Interviewer: An arginine on a helix, among valines and a tyrosine, marks our site on a Fibrobacter protein containing a type I restriction enzyme R protein N-terminal domain.

The target is: MTHDTLFDPIRKKEVPATPEEHVRQVTVRYLLDVVKVPEHLIAVEFPLSSIDVKTADRVDIMVHNFRAGAPLDKPWLLVECKAPGEYTWPVLQQQLNKYLQILTPNYVMLALGDCVRYFELDSVTHRFKKIECLPVFG

The starting nanobody is: QVQLQESGGGLVQPGGSLRLSCAASGSTFSRASFGWYRQPPGKQREWVATIFSDGETSYADSVKGRFAISRDNAKNTVYLQMNDLKPEDTAVYYCNALGGGPGSWGQGTQVTVSS

Modelled complex:
Amino acid sequence: MTHDTLFDPIRKKEVPATPEEHVRQVTVRYLLDVVKVPEHLIAVEFPLSSIDVKTADRVDIMVHNFRAGAPLDKPWLLVECKAPGEYTWPVLQQQLNKYLQILTPNYVMLALGDCVRYFELDSVTHRFKKIECLPVFG
Amino acid sequence: QVQLQESGGGLVQPGGSLRLSCAASGSTFSRASFGWYRQPPGKQREWVATIFSDGETSYADSVKGRFAISRDNAKNTVYLQMNDLKPEDTAVYYCNALGGGPGSWGQGTQVTVSS
Repeated sequence: MTHDTLFDPIRKKEVPATPEEHVRQVTVRYLLDVVKVPEHLIAVEFPLSSIDVKTADRVDIMVHNFRAGAPLDKPWLLVECKAPGEYTWPVLQQQLNKYLQILTPNYVMLALGDCVRYFELDSVTHRFKKIECLPVFG
Repeated sequence: QVQLQESGGGLVQPGGSLRLSCAASGSTFSRASFGWYRQPPGKQREWVATIFSDGETSYADSVKGRFAISRDNAKNTVYLQMNDLKPEDTAVYYCNALGGGPGSWGQGTQVTVSS
């Protein structure tokens, strides 16, 4: 028996079960169940055209700081998802740098399938520093 | 953090079956998603199956219809039932908690499918 789709609880639909989609959907459930992020603050495949009309890029997962009226370019969390073996660190860094020219998140999470990395924006230096885990939301 | 220990591997003939177990200790088992992975001889570790925290499952194409992942939250254990085993299923099998802090790999359990 083949399992060709996964349920996305944010977008309320079945999505194709690619290797990267697995990482994305596991991460969504982690954010909901462990980090305790309110569902309405999670955006999956967020279009950056909402902020910069000249790009067609989408962010894998974004957690907004506030409900309506909050600055879209200052989320609480930016997540980049990759399947195991489908990235190199230099290429991943270049991709993150591109997103960070548009977004200023408090936290960054790299969900890499078989490992995870977390970073926090240092308000004094304006650089990201590695941390061991995300704080509980709220 | 979840600490994990795999067991249930062994030598089996083609067409045979094995059930692997992944015993978890530590906090938050019932809220975690888990994956089974395998490392064939001389190759990189590859994904086999996932069971999500809500019980949804997904499988790599190479094992669909032959393998079944399950969980028993009362026993803090994840299982991989492997049926119709083939020589290409030979590997060290690992489980891992997904989506949480630093992943810790167990020592794995060897599965060898050989006549």

Designer: All structures and binding effects here come from computation, not measurement. Numbering runs sequentially along each chain, without an antibody scheme.

Interviewer: How would binding shift with D54E+Y59N, in the binder's CDR2 loop?

Designer: The starting design has no reliable pose, so its contacts are unknown. Binding would likely weaken. This candidate has no reliable pose either.

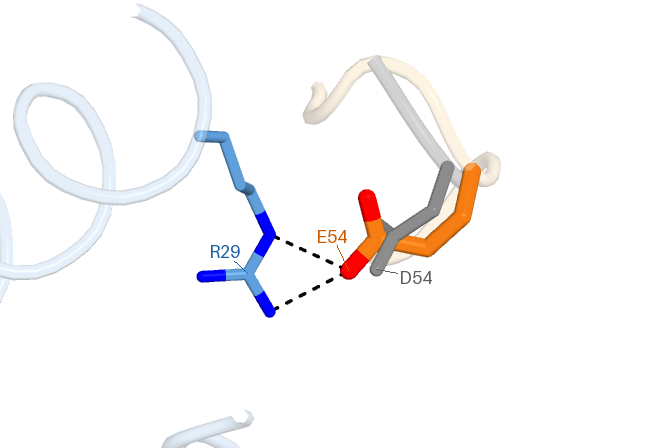
D54E is shown near target R29, with old side chains gray, new ones orange and target residues blue in all close-ups. Only one of the repeated predictions is pictured each time, with dashes for its possible hydrogen bonds; the description keeps to bonds found in a majority of the models.

Interviewer: Is S53Y+L98S, spanning CDR2 and CDR3, tighter or looser than the start?

Designer: Looser, by prediction. It adds a ring and removes a hydrophobic side chain, but neither change can be singled out.

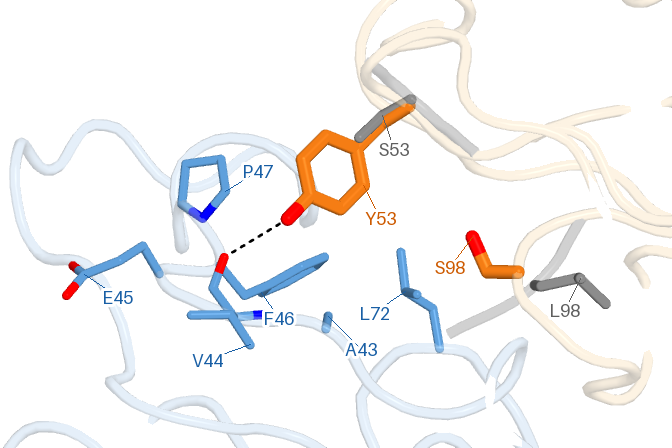
S53Y+L98S is shown near target E45, F46 and P47, with the old binder laid onto the new pose.

Interviewer: Will the target be bound less tightly after S58L, in CDR2?

Designer: Yes, less tightly in the model. Leucine offers more nonpolar surface than serine, but no dependable pose explains the loss.

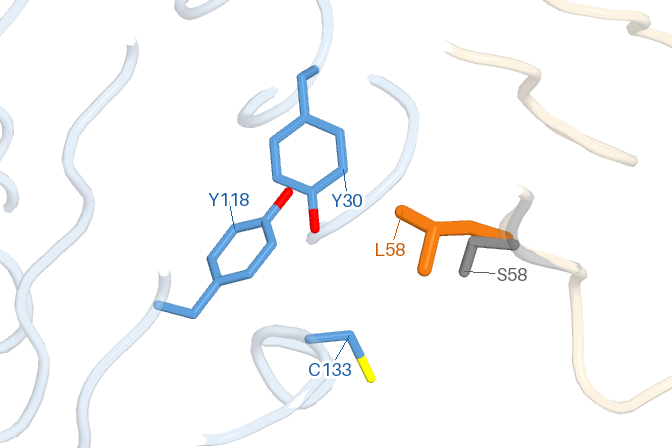
S58L is shown near target Y30, Y118 and C133, with the old binder laid onto the new pose.

Interviewer: S33W+P102F, in CDR1 and CDR3: keep or toss?

Designer: Toss; predicted binding worsens. Two added aromatic side chains leave the binder's placement uncertain.

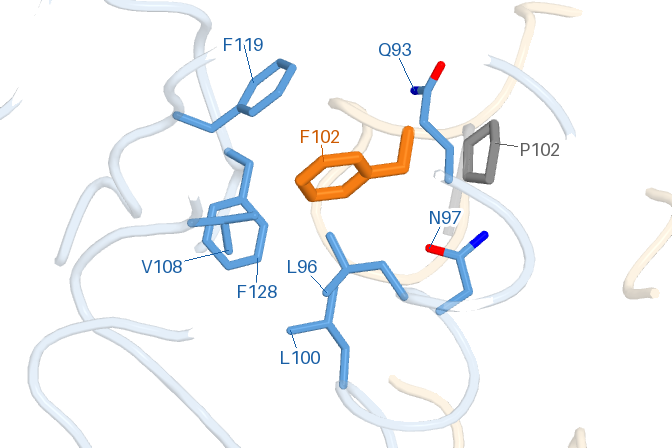
P102F is shown near target L96, L100 and F119, with the old binder laid onto the new pose.

Interviewer: Does S33A alone make a poorer binder?

Designer: Yes, it is predicted to. Only a hydroxyl goes, and without a settled pose its role is unclear.

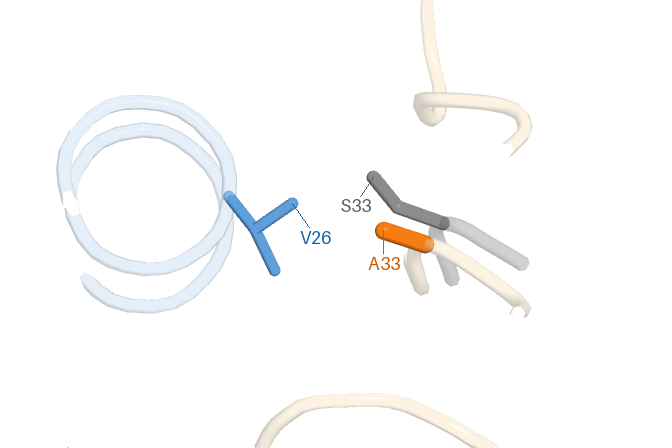
S33A is shown near target V26.

Interviewer: How would binding shift with S58A?

Designer: It is expected to weaken. Both nonpolar replacements for this serine set the starting design back, for no evident structural reason.

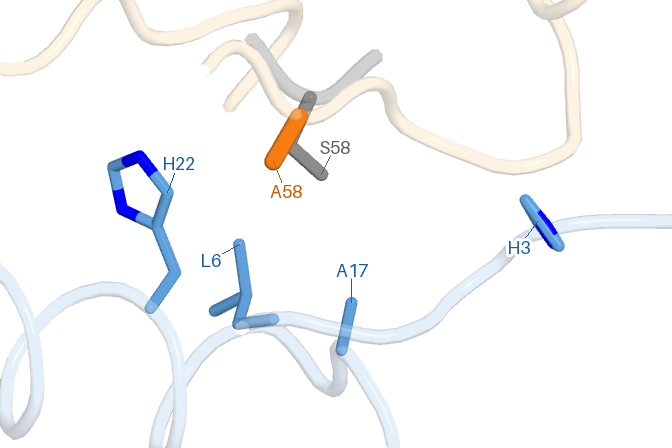
S58A is shown near target L6, A17 and H22.

Interviewer: Is F52Y+G100L, in CDR2 and CDR3, tighter or looser?

Designer: Looser, as computed. The pair adds a hydroxyl and replaces a flexible glycine, but gives no trustworthy contacts to interpret.

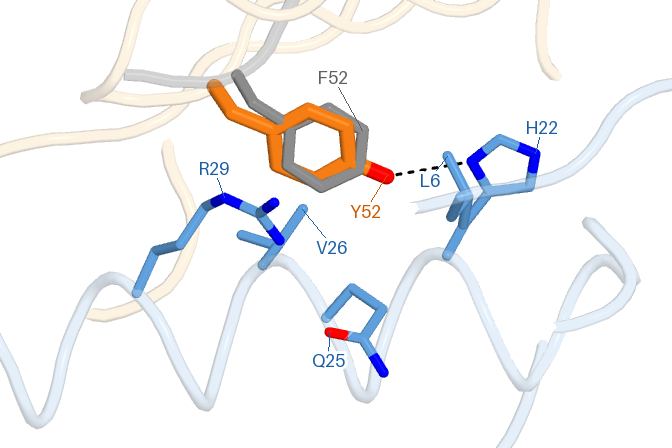
F52Y is shown near target H22, V26 and R29.

Interviewer: Will the target be held less tightly after R31H+E56Q, in CDR1 and CDR2?

Designer: No, more tightly by prediction, and this becomes the working design. A credible pose appears: binder Q56 rests against target L6 and F7 and hydrogen-bonds to the F7 backbone, while binder H31 grazes target D33, V34 and K36. A neutral amide may suit that strand better than a carboxylate, though the two mutations aren't separated.

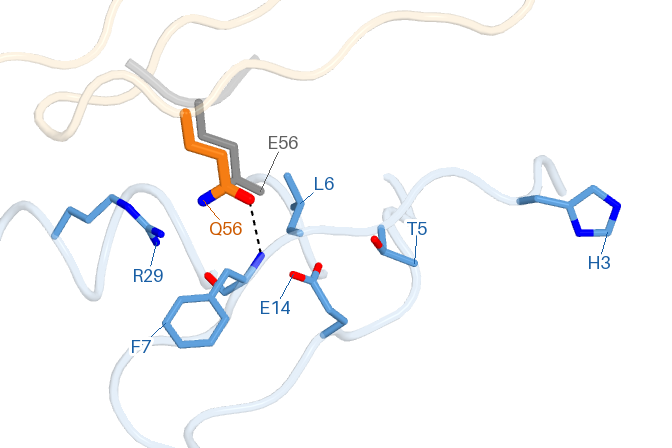
E56Q is shown near target L6, F7 and R29.

Interviewer: G99S+G100S, in CDR3: keep or toss?

Designer: Binder G99 brushes target V26, Y30 and M109, and the G100 backbone hydrogen-bonds to target Y118. Either would do; predicted binding is about the same, so the glycines stay. Both serines lie against target Y30, the backbone bond moves to binder S99, and binder H31 and S58 engage target D33 and H22, respectively. More contacts need not mean more affinity.

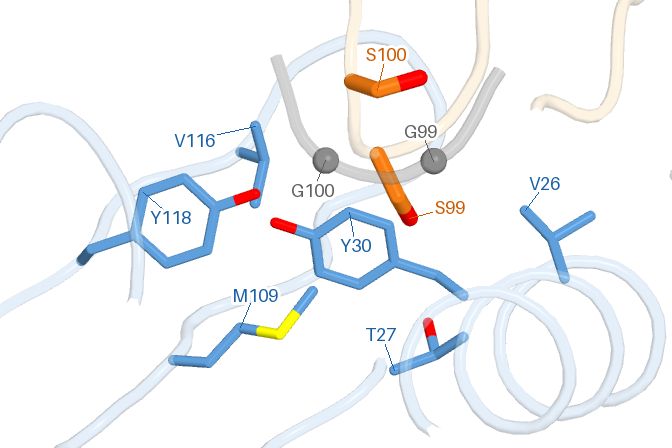
G99S+G100S is shown near target Y30, M109 and Y118.

Interviewer: Is the H31W candidate a poorer binder than the working design?

Designer: Binder H31 only skims target D33, V34 and K36. No, it is predicted to be roughly equivalent, and histidine stays. Tryptophan leans on target D33, while binder K64 loses its packing against target D4. A large ring probably gains little beside a charged aspartate.

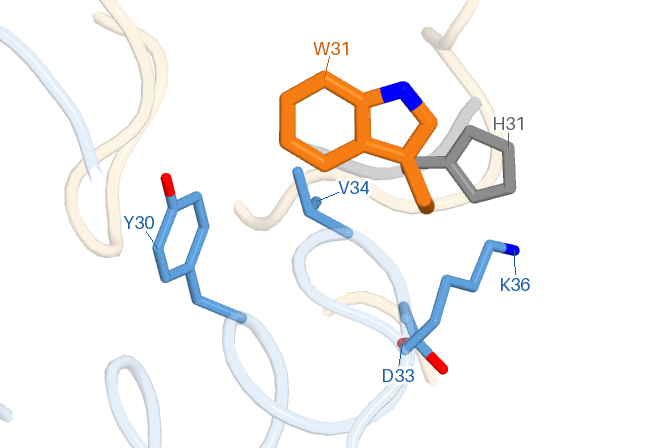
H31W is shown near target D33, V34 and K36.

Interviewer: How would binding shift if the working design took on S58L?

Designer: Binder S58 makes glancing contact with target L6 and A17. Predicted binding strengthens greatly, so the mutation is carried forward. Leucine nestles against target D4, A17 and H22. Binder F52 gains packing with target H22, and binder H31 with target D33, though binder K64 loses it with target D4.

Leucine plausibly fills space that serine leaves open. Since the same mutation hurts the starting design, its benefit seems to depend on the pose that comes with R31H+E56Q.

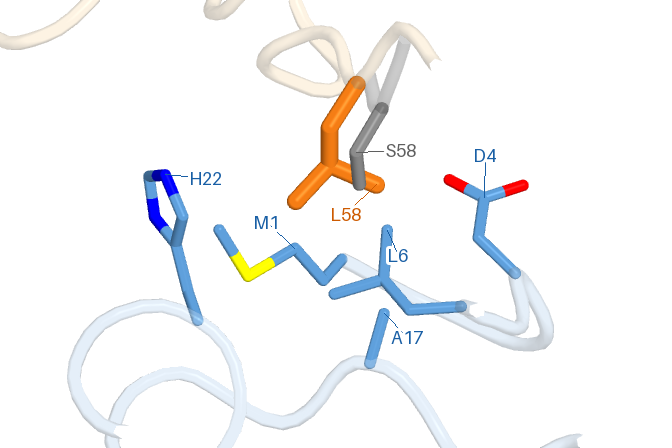
S58L is shown near target D4, A17 and H22.

Interviewer: Is Q56K tighter or looser than this working design?

Designer: Binder Q56 lies against target F7 and hydrogen-bonds to its backbone. The candidate is predicted to be far looser, and no reliable pose remains. Glutamine can both donate and accept hydrogen bonds, so it may fit that backbone in a way that neither lysine nor the original glutamate can.

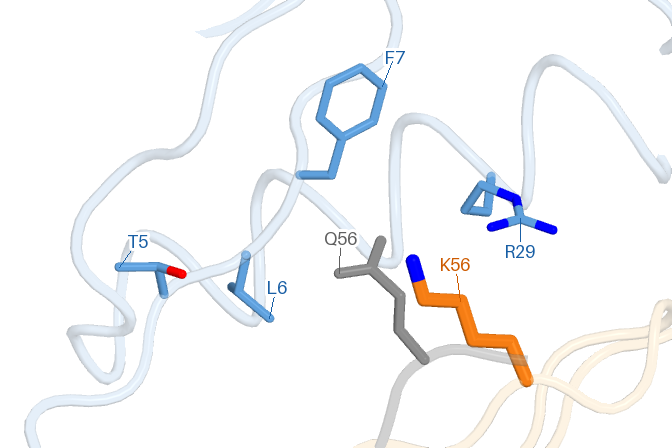
Q56K is shown near target L6, F7 and R29.

Interviewer: Will the target be bound less tightly after S33T+G99L?

Designer: Binder S33 just reaches target R29, and binder G99 brushes target V26, Y30, M109 and V116. Yes, less tightly in the model. Threonine grazes target V26 and R29, and leucine presses on target V26 and V116. However, binder D54 loses its packing against target R29, and binder G100 its backbone bond to target Y118. The added bulk may displace useful neighbours.

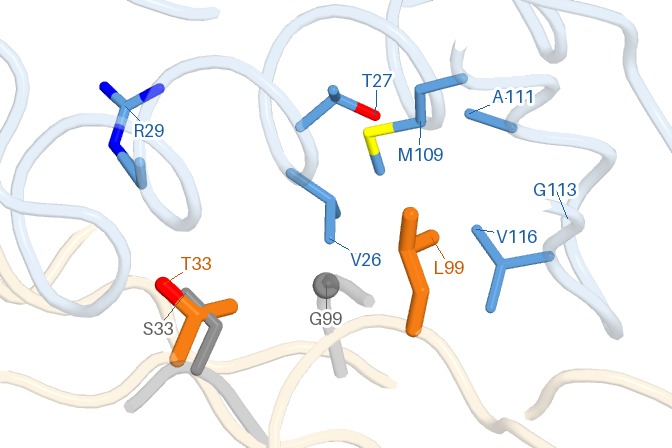
S33T+G99L is shown near target V26, R29 and V116.

Interviewer: S33N+G99L: keep or toss?

Designer: The same lightly touching serine and glycine are replaced. Toss; computed binding worsens sharply. Asparagine sits against target R29 and leucine spreads over target V26, T27, Y30, M109 and V116, with the same losses at binder D54 and G100. Both candidates share G99L, so asparagine appears less suitable than threonine at binder position 33, perhaps because it crowds the target's arginine.

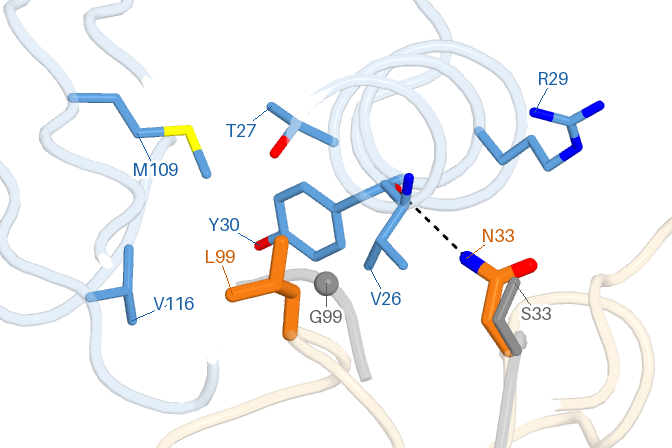
S33N+G99L is shown near target V26, R29, Y30 and M109.

Interviewer: Does F52S make a poorer binder?

Designer: Binder F52 sits among target L6, H22, Q25, V26 and R29. Yes, a far poorer one by prediction, with no dependable pose left. The ring probably anchors CDR2 against the helix, covering a surface that small, polar serine cannot.

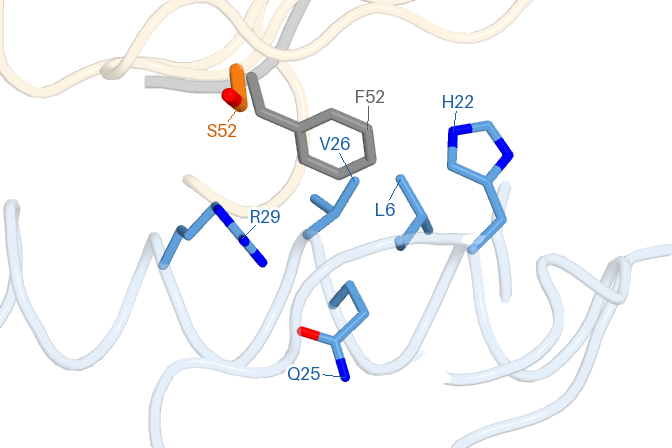
F52S is shown near target H22, V26 and R29, with the variant laid onto the earlier design's pose.

Interviewer: How would binding shift with H31R+L98F?

Designer: Binder H31 rests on target D33, and binder L98 on target V26. Binding is predicted to strengthen, and both mutations are kept. The restored arginine lies against target D33 and K36 and hydrogen-bonds to the D33 backbone, despite the lysine's like charge nearby. Phenylalanine covers target V26, T27, Y30, M109 and V116.

Target D114 gains packing from binder Y37 and a salt bridge from binder R45. The backbone bond to target Y118 passes from binder G100 to G99, and binder Q56 loses its packing against target F7. The broader ring plausibly suits this largely hydrophobic patch, but neither mutation can take the credit alone.

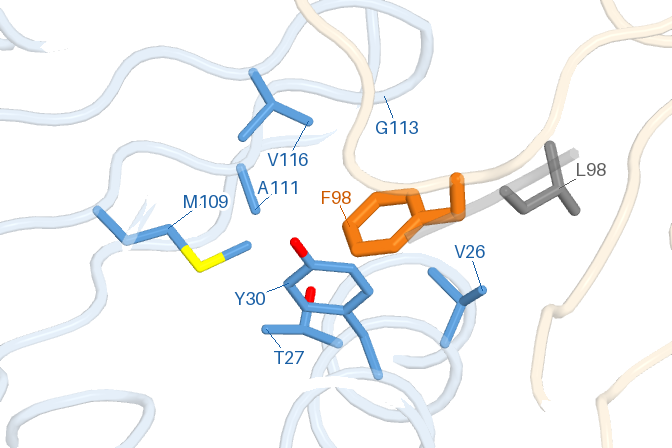
L98F is shown near target V26, Y30, M109 and V116.

Interviewer: Which design comes out best overall?

Designer: That one, which differs from the start by E56Q+S58L+L98F. It has a confidently modelled interface and far better predicted binding than the start.

Its sequence is: QVQLQESGGGLVQPGGSLRLSCAASGSTFSRASFGWYRQPPGKQREWVATIFSDGQTLYADSVKGRFAISRDNAKNTVYLQMNDLKPEDTAVYYCNAFGGGPGSWGQGTQVTVSS

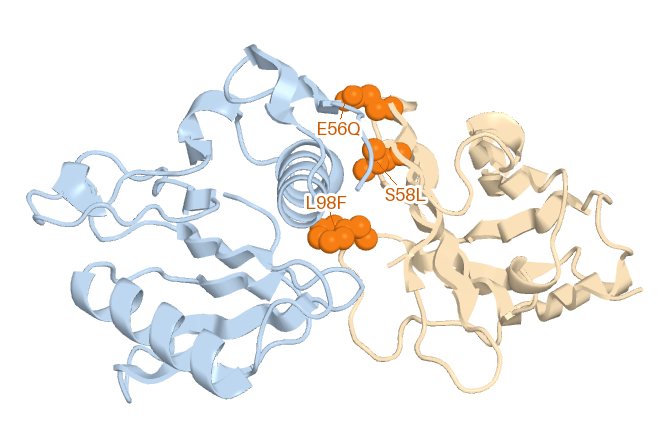
The final complex shows the target in pale blue and the binder in pale orange, with side chains that differ from the start as orange spheres.

Interviewer: What does this target want from a binder?

Designer: The predictions favor a hydrophobic centre: binder F52 against target H22, V26 and R29, binder F98 over target Y30, M109 and V116, and, once the pose is established, binder L58 beside target A17 and H22.

Around it, they favor polar partners: the amide of binder Q56 at the target's F7 backbone, binder R31 and S53 at target D33, and salt bridges from binder D54, R45 and K64 to target R29, D114 and D4, respectively. Binder position 31 seems tolerant.

They argue against a small polar residue at binder position 52, lysine at 56, and enlarging 33 and 99 together. Small residues at 99 and 100 are expected to preserve the backbone bond to target Y118.